User: Which surface does this nanobody cover on its target, a DUF2604 domain-containing protein from Hyphomicrobiales?

Target: MKKPDKTSPEATAHATGSKNKVTLTIVVNGEPVSVEANLNAPLNTVITKALAESGNVGQPPENWELKDEAGNVLDASKKIGDLGLASGVKLFLSLKAGAAG

Starting nanobody: QVQLVETGGGLVQAGGSLRLSCAASGRNLSNLIYAWFRQAPGTEREFVALINNDGETLYADSVKGRFVISRDNDKNMAYLQMNSLKSEDTAIYYCGAIRGWGITGMEGKSLYYYWGQGTQVTVSS

Advisor: Mainly a patch of beta strands. The binder's CDR3 loop lies along target residues Glu31 to Glu36, pairs backbones with Ser34 and reaches Thr23, while CDR1 meets target Glu53 on a helix. All structures and binding outcomes here are computed, not measured. Numbering is sequential along each chain and follows no antibody scheme. Each variant is compared with the baseline, the best design so far.

User: Binder Ile98 rests on target Pro32, Val33 and Ser34, Leu111 grazes target Thr25 and Gly88, and Tyr113 meets target Pro32. With glycine in place of Ile98, lysine in place of Leu111 and valine in place of Tyr113, all in CDR3, would binding remain the same?

Advisor: No, it is predicted to decrease, and no reliable pose emerges. Smaller side chains may leave target Pro32 uncovered, but no single swap can be blamed.

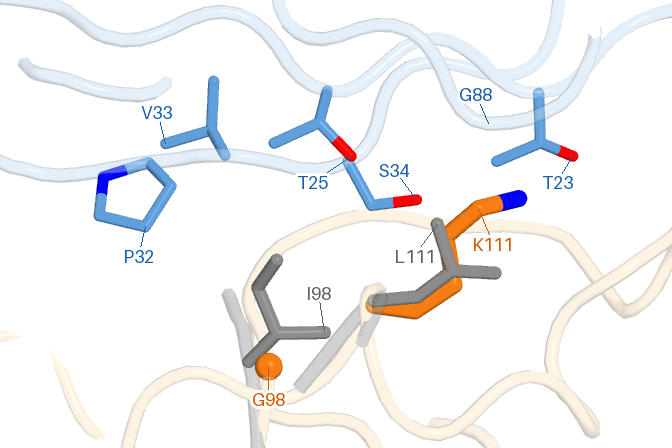
Lysine in place of Leu111 and glycine in place of Ile98, overlaid on the earlier pose near target Thr25 and Pro32, with old side chains gray, new ones orange and target residues blue. In every panel, a dashed line is a polar contact in that particular model; the text counts only contacts that most of the models share.

User: Any penalty from lysine in place of Arg99? This CDR3 arginine forms a salt bridge with target Glu31, lies against Glu31 and Val33, and pairs backbones with Ser34.

Advisor: None is predicted, and no bonus either. Lysine loses the packing but keeps the bridge and backbone bond, suggesting those matter more.

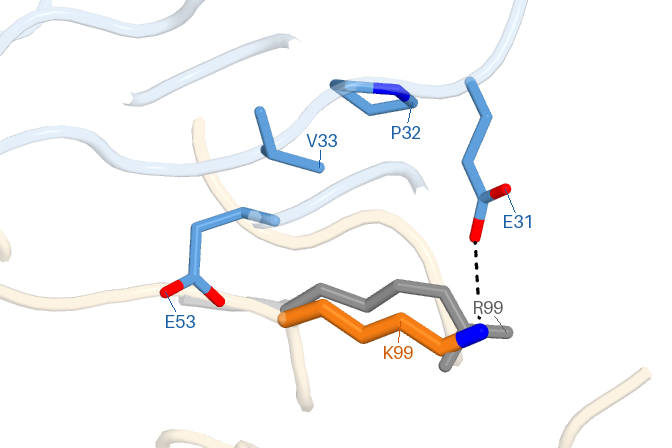
Lysine in place of Arg99, near target Glu31 and Val33.

User: Is binding gained or reduced with arginine in place of Asn53, a CDR2 residue without a lasting target contact?

Advisor: Gained, in the prediction, and this becomes the baseline. Binder Arg53 forms a salt bridge with target Glu53, probably because it has the reach and charge that asparagine lacks. Binder Trp101 also gains a hydrogen bond to that glutamate, though it and Arg99 lose some packing.

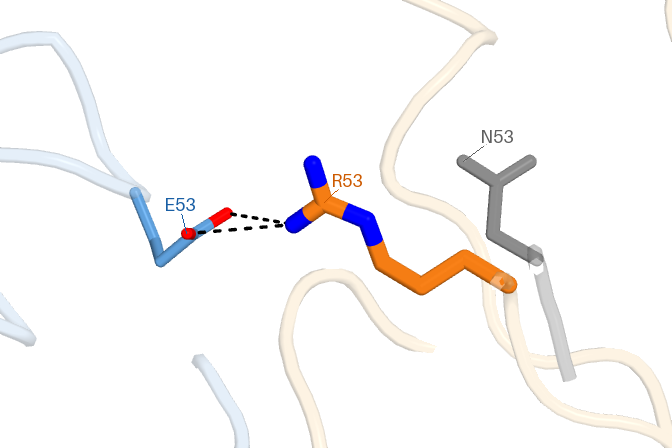
Arginine in place of Asn53, near target Glu53.

User: If leucine in place of Arg99 were the only change, would binding hold? The arginine still bonds to target Glu31 and Ser34.

Advisor: No, predicted binding falls steeply. The complex cannot be placed with confidence, but leucine cannot form a salt bridge, which is a plausible cost.

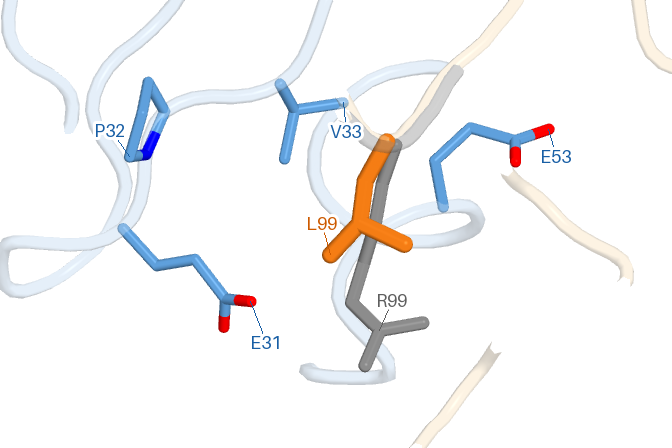
Leucine in place of Arg99, near target Glu31 and Val33.

User: Any penalty from arginine in place of Thr104, a CDR3 residue that only brushes target Thr23?

Advisor: No computed penalty, and no bonus. Arginine lies against target Gly17 and Ser18, which apparently adds little, so the baseline stays.

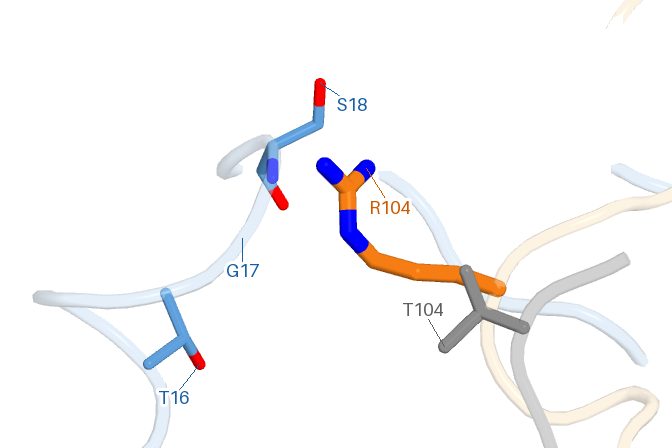
Arginine in place of Thr104, near target Gly17 and Ser18.

User: Is binding gained or reduced with threonine in place of Trp101? This CDR3 tryptophan bonds to target Ser34 through its backbone, and both touches and hydrogen-bonds to target Glu53.

Advisor: A gain is predicted, and the swap is carried forward. Threonine keeps the Ser34 bonds and trades the Glu53 contacts for a hydrogen bond to the backbone of target Glu36. A small, strand-favoring residue may suit this backbone pairing better than a bulky ring.

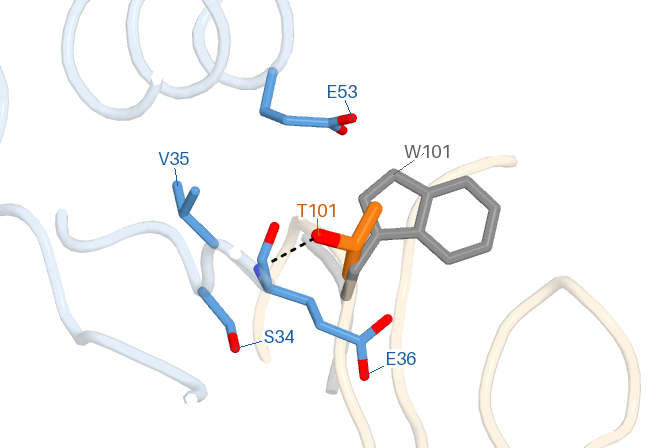
Threonine in place of Trp101, near target Ser34, Glu36 and Glu53.

User: Binder Thr101 now bonds to target Ser34 and Glu36, Thr104 to target Thr23, and Tyr114 to target Glu31. Would binding stay level with serine in place of Thr101, tyrosine in place of Thr104 and asparagine in place of Tyr114?

Advisor: No, it is expected to drop sharply, with no dependable pose. Disturbing several hydrogen-bonding sites together may unsettle CDR3.

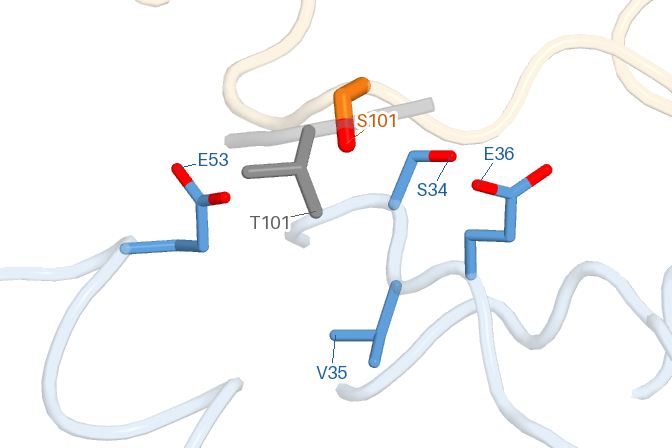
Serine in place of Thr101, near target Ser34 and Glu36.

User: Any penalty from serine in place of Ile33, tyrosine in place of Gly105 and valine in place of Tyr113? Ile33 in CDR1 grazes target Ser34, Gly105 in CDR3 has no regular partner, and Tyr113 covers target Glu31 and Pro32.

Advisor: Yes, a large predicted penalty. Ser33 has no stable contact, Tyr105 meets target Ser87, and Val113 keeps only target Pro32. The binder also shifts, so lost coverage of Glu31 is just one possible cause.

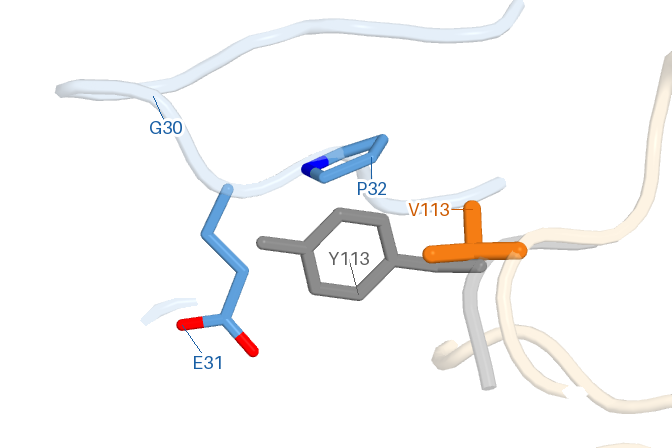
Valine in place of Tyr113, near target Glu31 and Pro32.

User: Is binding gained or reduced with tyrosine in place of Ile98, which sits on target Pro32, Val33 and Ser34?

Advisor: Greatly reduced, as modelled. Tyrosine touches only Ser34, and binder Thr101 loses its bond to target Glu36. The ring seems too large to settle against this strand.

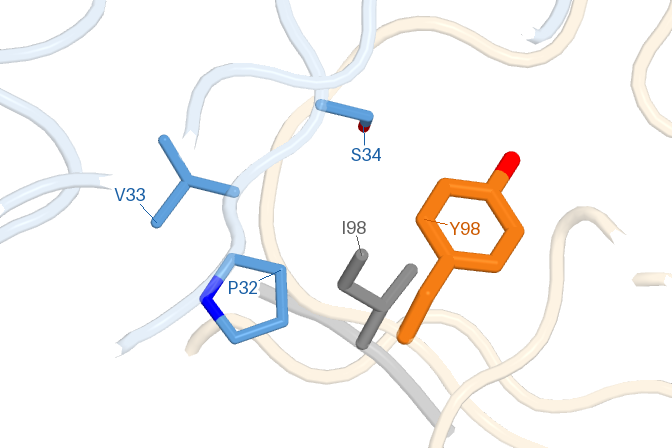
Tyrosine in place of Ile98, near target Pro32, Val33 and Ser34.

User: With leucine in place of Ile98, against those same target residues, would binding remain the same?

Advisor: Yes, predicted binding is about equal, and isoleucine stays. Leucine retains target Pro32 and Val33 while nearby hydrogen bonds rearrange. An aliphatic side chain of this size appears sufficient.

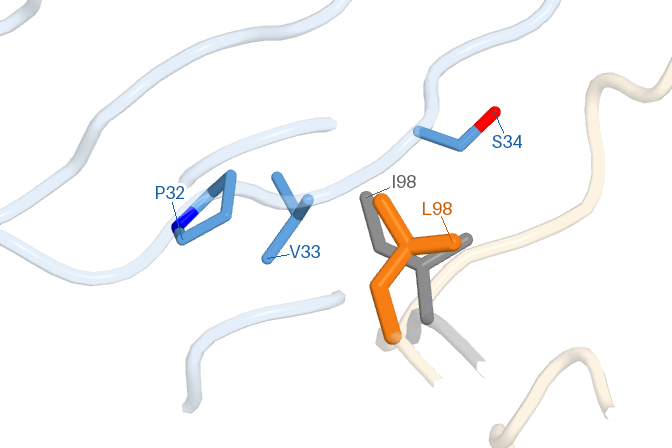
Leucine in place of Ile98, near target Pro32, Val33 and Ser34.

User: Any penalty from serine in place of Gly105, which makes no consistent contact?

Advisor: Neither penalty nor bonus is predicted, so glycine stays. Serine hydrogen-bonds to target Ser87 and the binder moves. Such a bond may do little more than replace one to water.

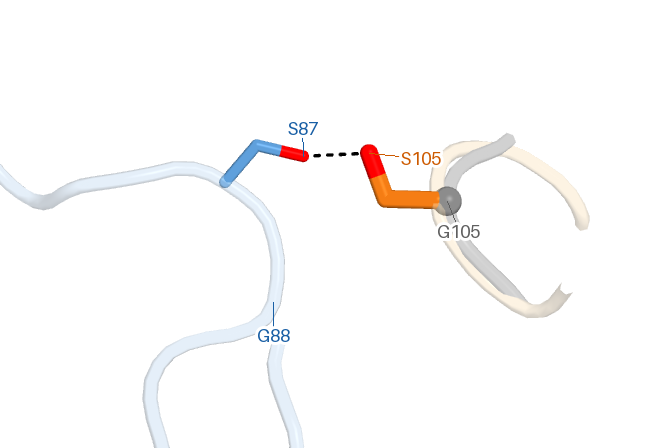
Serine in place of Gly105, near target Ser87 and Gly88, with the old binder overlaid on the new pose.

User: Is binding gained or reduced with glutamate in place of Thr57, arginine in place of Thr104 and tryptophan in place of Tyr112? Thr104's backbone bonds to target Thr23, while Thr57 in CDR2 and Tyr112 in CDR3 lack stable contacts.

Advisor: Gained, by prediction, and all three enter the baseline. Arg104 keeps the backbone bond, and the other two remain unengaged. Binder Gly102 gains bonds to target Ser34, Thr101 loses some of its own, and binder Glu56 comes near the like-charged target Glu36. The loop may sit better, but the contacts don't clearly explain the gain.

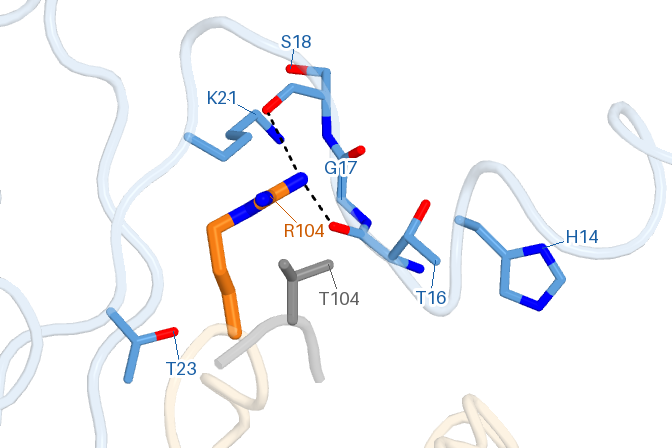
Arginine in place of Thr104, near target Ser18, Lys21 and Thr23.

User: Would binding hold with leucine in place of Arg99, phenylalanine in place of Leu111 and histidine in place of Tyr113? Arg99 bonds to target Glu31 and Ser34, Leu111 skims target Thr25 and Gly88, and Tyr113 covers target Glu31 and Pro32.

Advisor: Yes, it is computed to stay about level, and the baseline stands. Leu99 keeps the backbone bond and rests on target Glu31 and Val33, Phe111 meets target Gly88, and His113 retains target Pro32. New packing may offset the missing salt bridge.

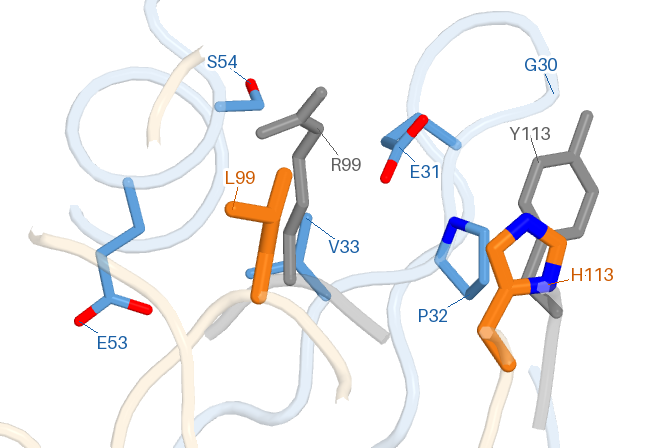
Leucine in place of Arg99 and histidine in place of Tyr113, near target Glu31, Pro32 and Val33.

User: Any penalty from isoleucine in place of Leu58, alanine in place of Gly105 and glutamate in place of Tyr113? Leu58 in CDR2 has no firm contact, Gly105 brushes target Ser87, and Tyr113 lies on target Glu31 and Pro32.

Advisor: Yes, a heavy one is predicted, and the pose is uncertain. Glutamate could be repelled by target Glu31, though the other swaps may contribute.

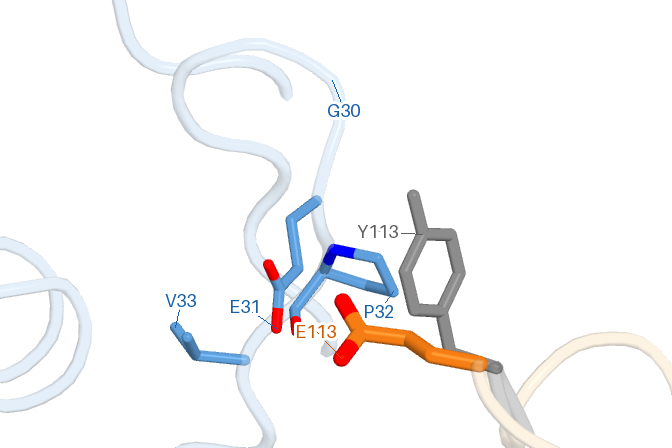
Glutamate in place of Tyr113, overlaid on the earlier pose near target Glu31 and Pro32.

User: Is binding gained or reduced with isoleucine in place of Arg99, the partner of target Glu31 and Ser34?

Advisor: Sharply reduced, in the model. Isoleucine keeps only the backbone bond, the pose moves, and binder Asn31 and Gly102 lose bonds to target Glu53 and Ser34, respectively. It apparently offers no packing to make up for the salt bridge.

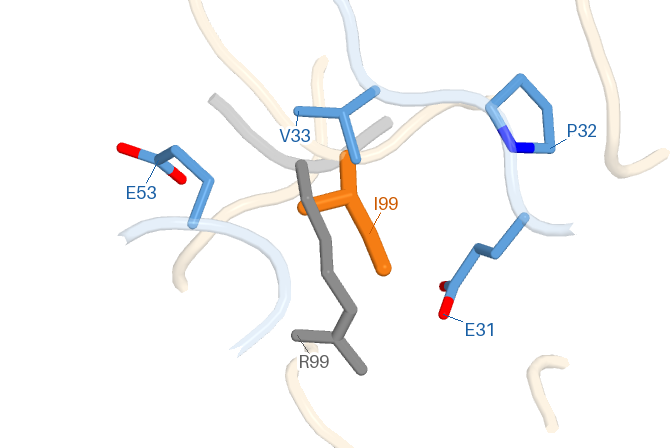
Isoleucine in place of Arg99, near target Glu31 and Val33.

User: Would binding remain the same with arginine in place of Gly100, valine in place of Thr101 and isoleucine in place of Leu111? Gly100 grazes target Ser34 and Glu53, Thr101 pairs with target Ser34, and Leu111 skims target Thr25 and Gly88.

Advisor: No, a large decrease is predicted, without a trustworthy pose. Arginine might crowd the backbone pairing, but its effect isn't isolated.

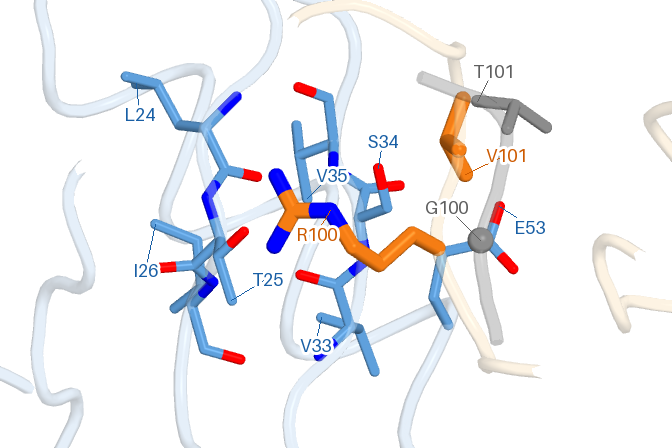
Valine in place of Thr101 and arginine in place of Gly100, overlaid on the earlier pose near target Ser34 and Glu53.

User: On this baseline, any penalty from leucine in place of Arg99 alone, where arginine bonds to target Glu31 and Ser34?

Advisor: Yes, a predicted penalty. Leucine keeps the backbone bond and touches target Glu31, Val33 and Ser54, but the bridge is gone, as is a bond from binder Asn31 to target Glu53. This suggests that Phe111, His113 or both compensate when they accompany it.

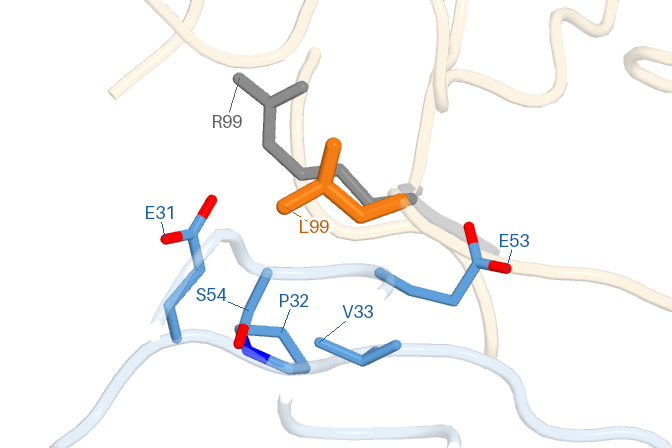
Leucine in place of Arg99, near target Glu31, Val33 and Ser54.

User: Is binding gained or reduced with tryptophan in place of Arg53, valine in place of Ile98 and serine in place of Arg104? Arg53 bridges to target Glu53, Ile98 rests on target Pro32 and Ser34, and Arg104's backbone bonds to target Thr23.

Advisor: Predicted binding is much reduced. In a shifted pose, Trp53 only grazes target Met1, Val98 keeps just target Pro32, and Ser104 adds a bond to target Thr23. The lost bridge and packing probably outweigh that addition.

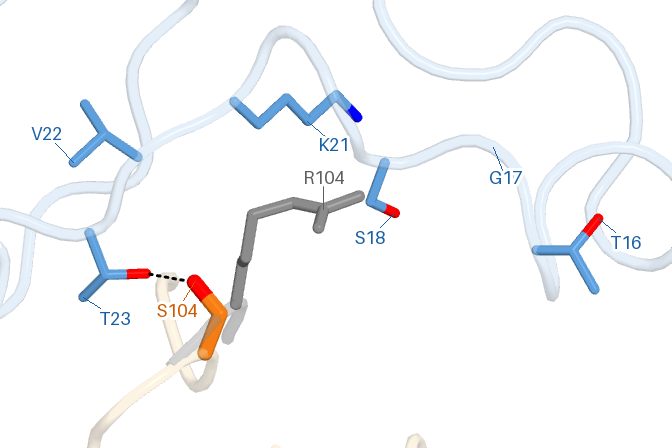
Serine in place of Arg104, near target Lys21 and Thr23.

User: Would binding hold with threonine in place of Ile98, tyrosine in place of Ser110 and phenylalanine in place of Tyr113? Ile98 touches target Pro32 and Ser34, Ser110 in CDR3 brushes target Lys90, and Tyr113 covers target Glu31 and Pro32.

Advisor: No, it is expected to fall steeply, and no convincing pose appears. Polar threonine may suit target Pro32 poorly, though the three effects can't be separated.

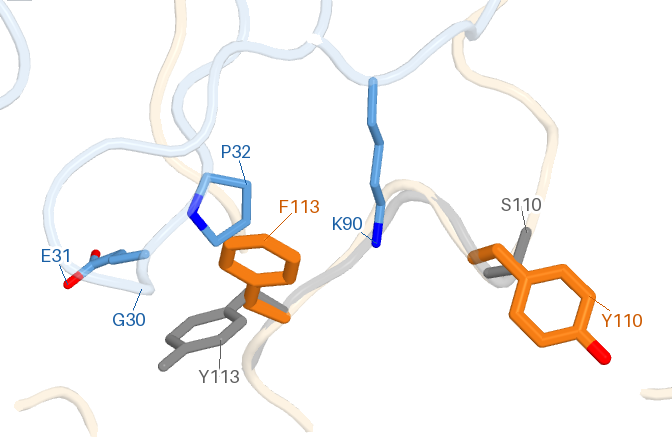
Tyrosine in place of Ser110 and phenylalanine in place of Tyr113, overlaid on the earlier pose near target Pro32 and Lys90.

User: Which design comes out best?

Advisor: The one carrying Arg53, Glu57, Thr101, Arg104 and Trp112. It is predicted to bind far better than the start, with moderate confidence in its interface.

Its sequence: QVQLVETGGGLVQAGGSLRLSCAASGRNLSNLIYAWFRQAPGTEREFVALINRDGEELYADSVKGRFVISRDNDKNMAYLQMNSLKSEDTAIYYCGAIRGTGIRGMEGKSLWYYWGQGTQVTVSS

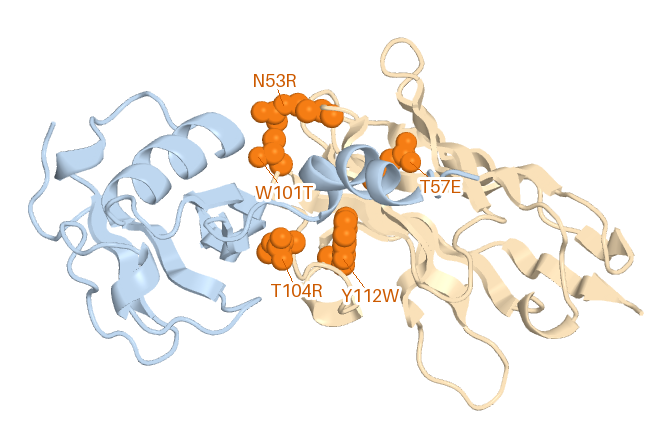
The whole final complex, with the target pale blue, the binder pale orange and side chains that differ from the start as orange spheres.

User: What does this target want from a binder?

Advisor: The predictions favor a CDR3 whose backbone bonds to target Ser34 through binder positions 99, 101 and 102, and to target Thr23 through 103 and 104. Threonine does better than tryptophan at 101.

They also favor positive charges facing two target glutamates: arginine at binder position 53 for Glu53, and arginine or lysine at 99 for Glu31. Target Pro32 is best covered by isoleucine or leucine at 98. The best design also keeps Tyr113 and Tyr114 against target Glu31, though neither is varied alone.

The predictions argue against tyrosine at 98 and a lone aliphatic swap at 99. Less certainly, since these come with other swaps, they disfavor small or polar residues at 98, bulk at 100, and valine or glutamate at 113. Extra contacts with the target loops at Ser18 or Ser87 bring no predicted gain by themselves.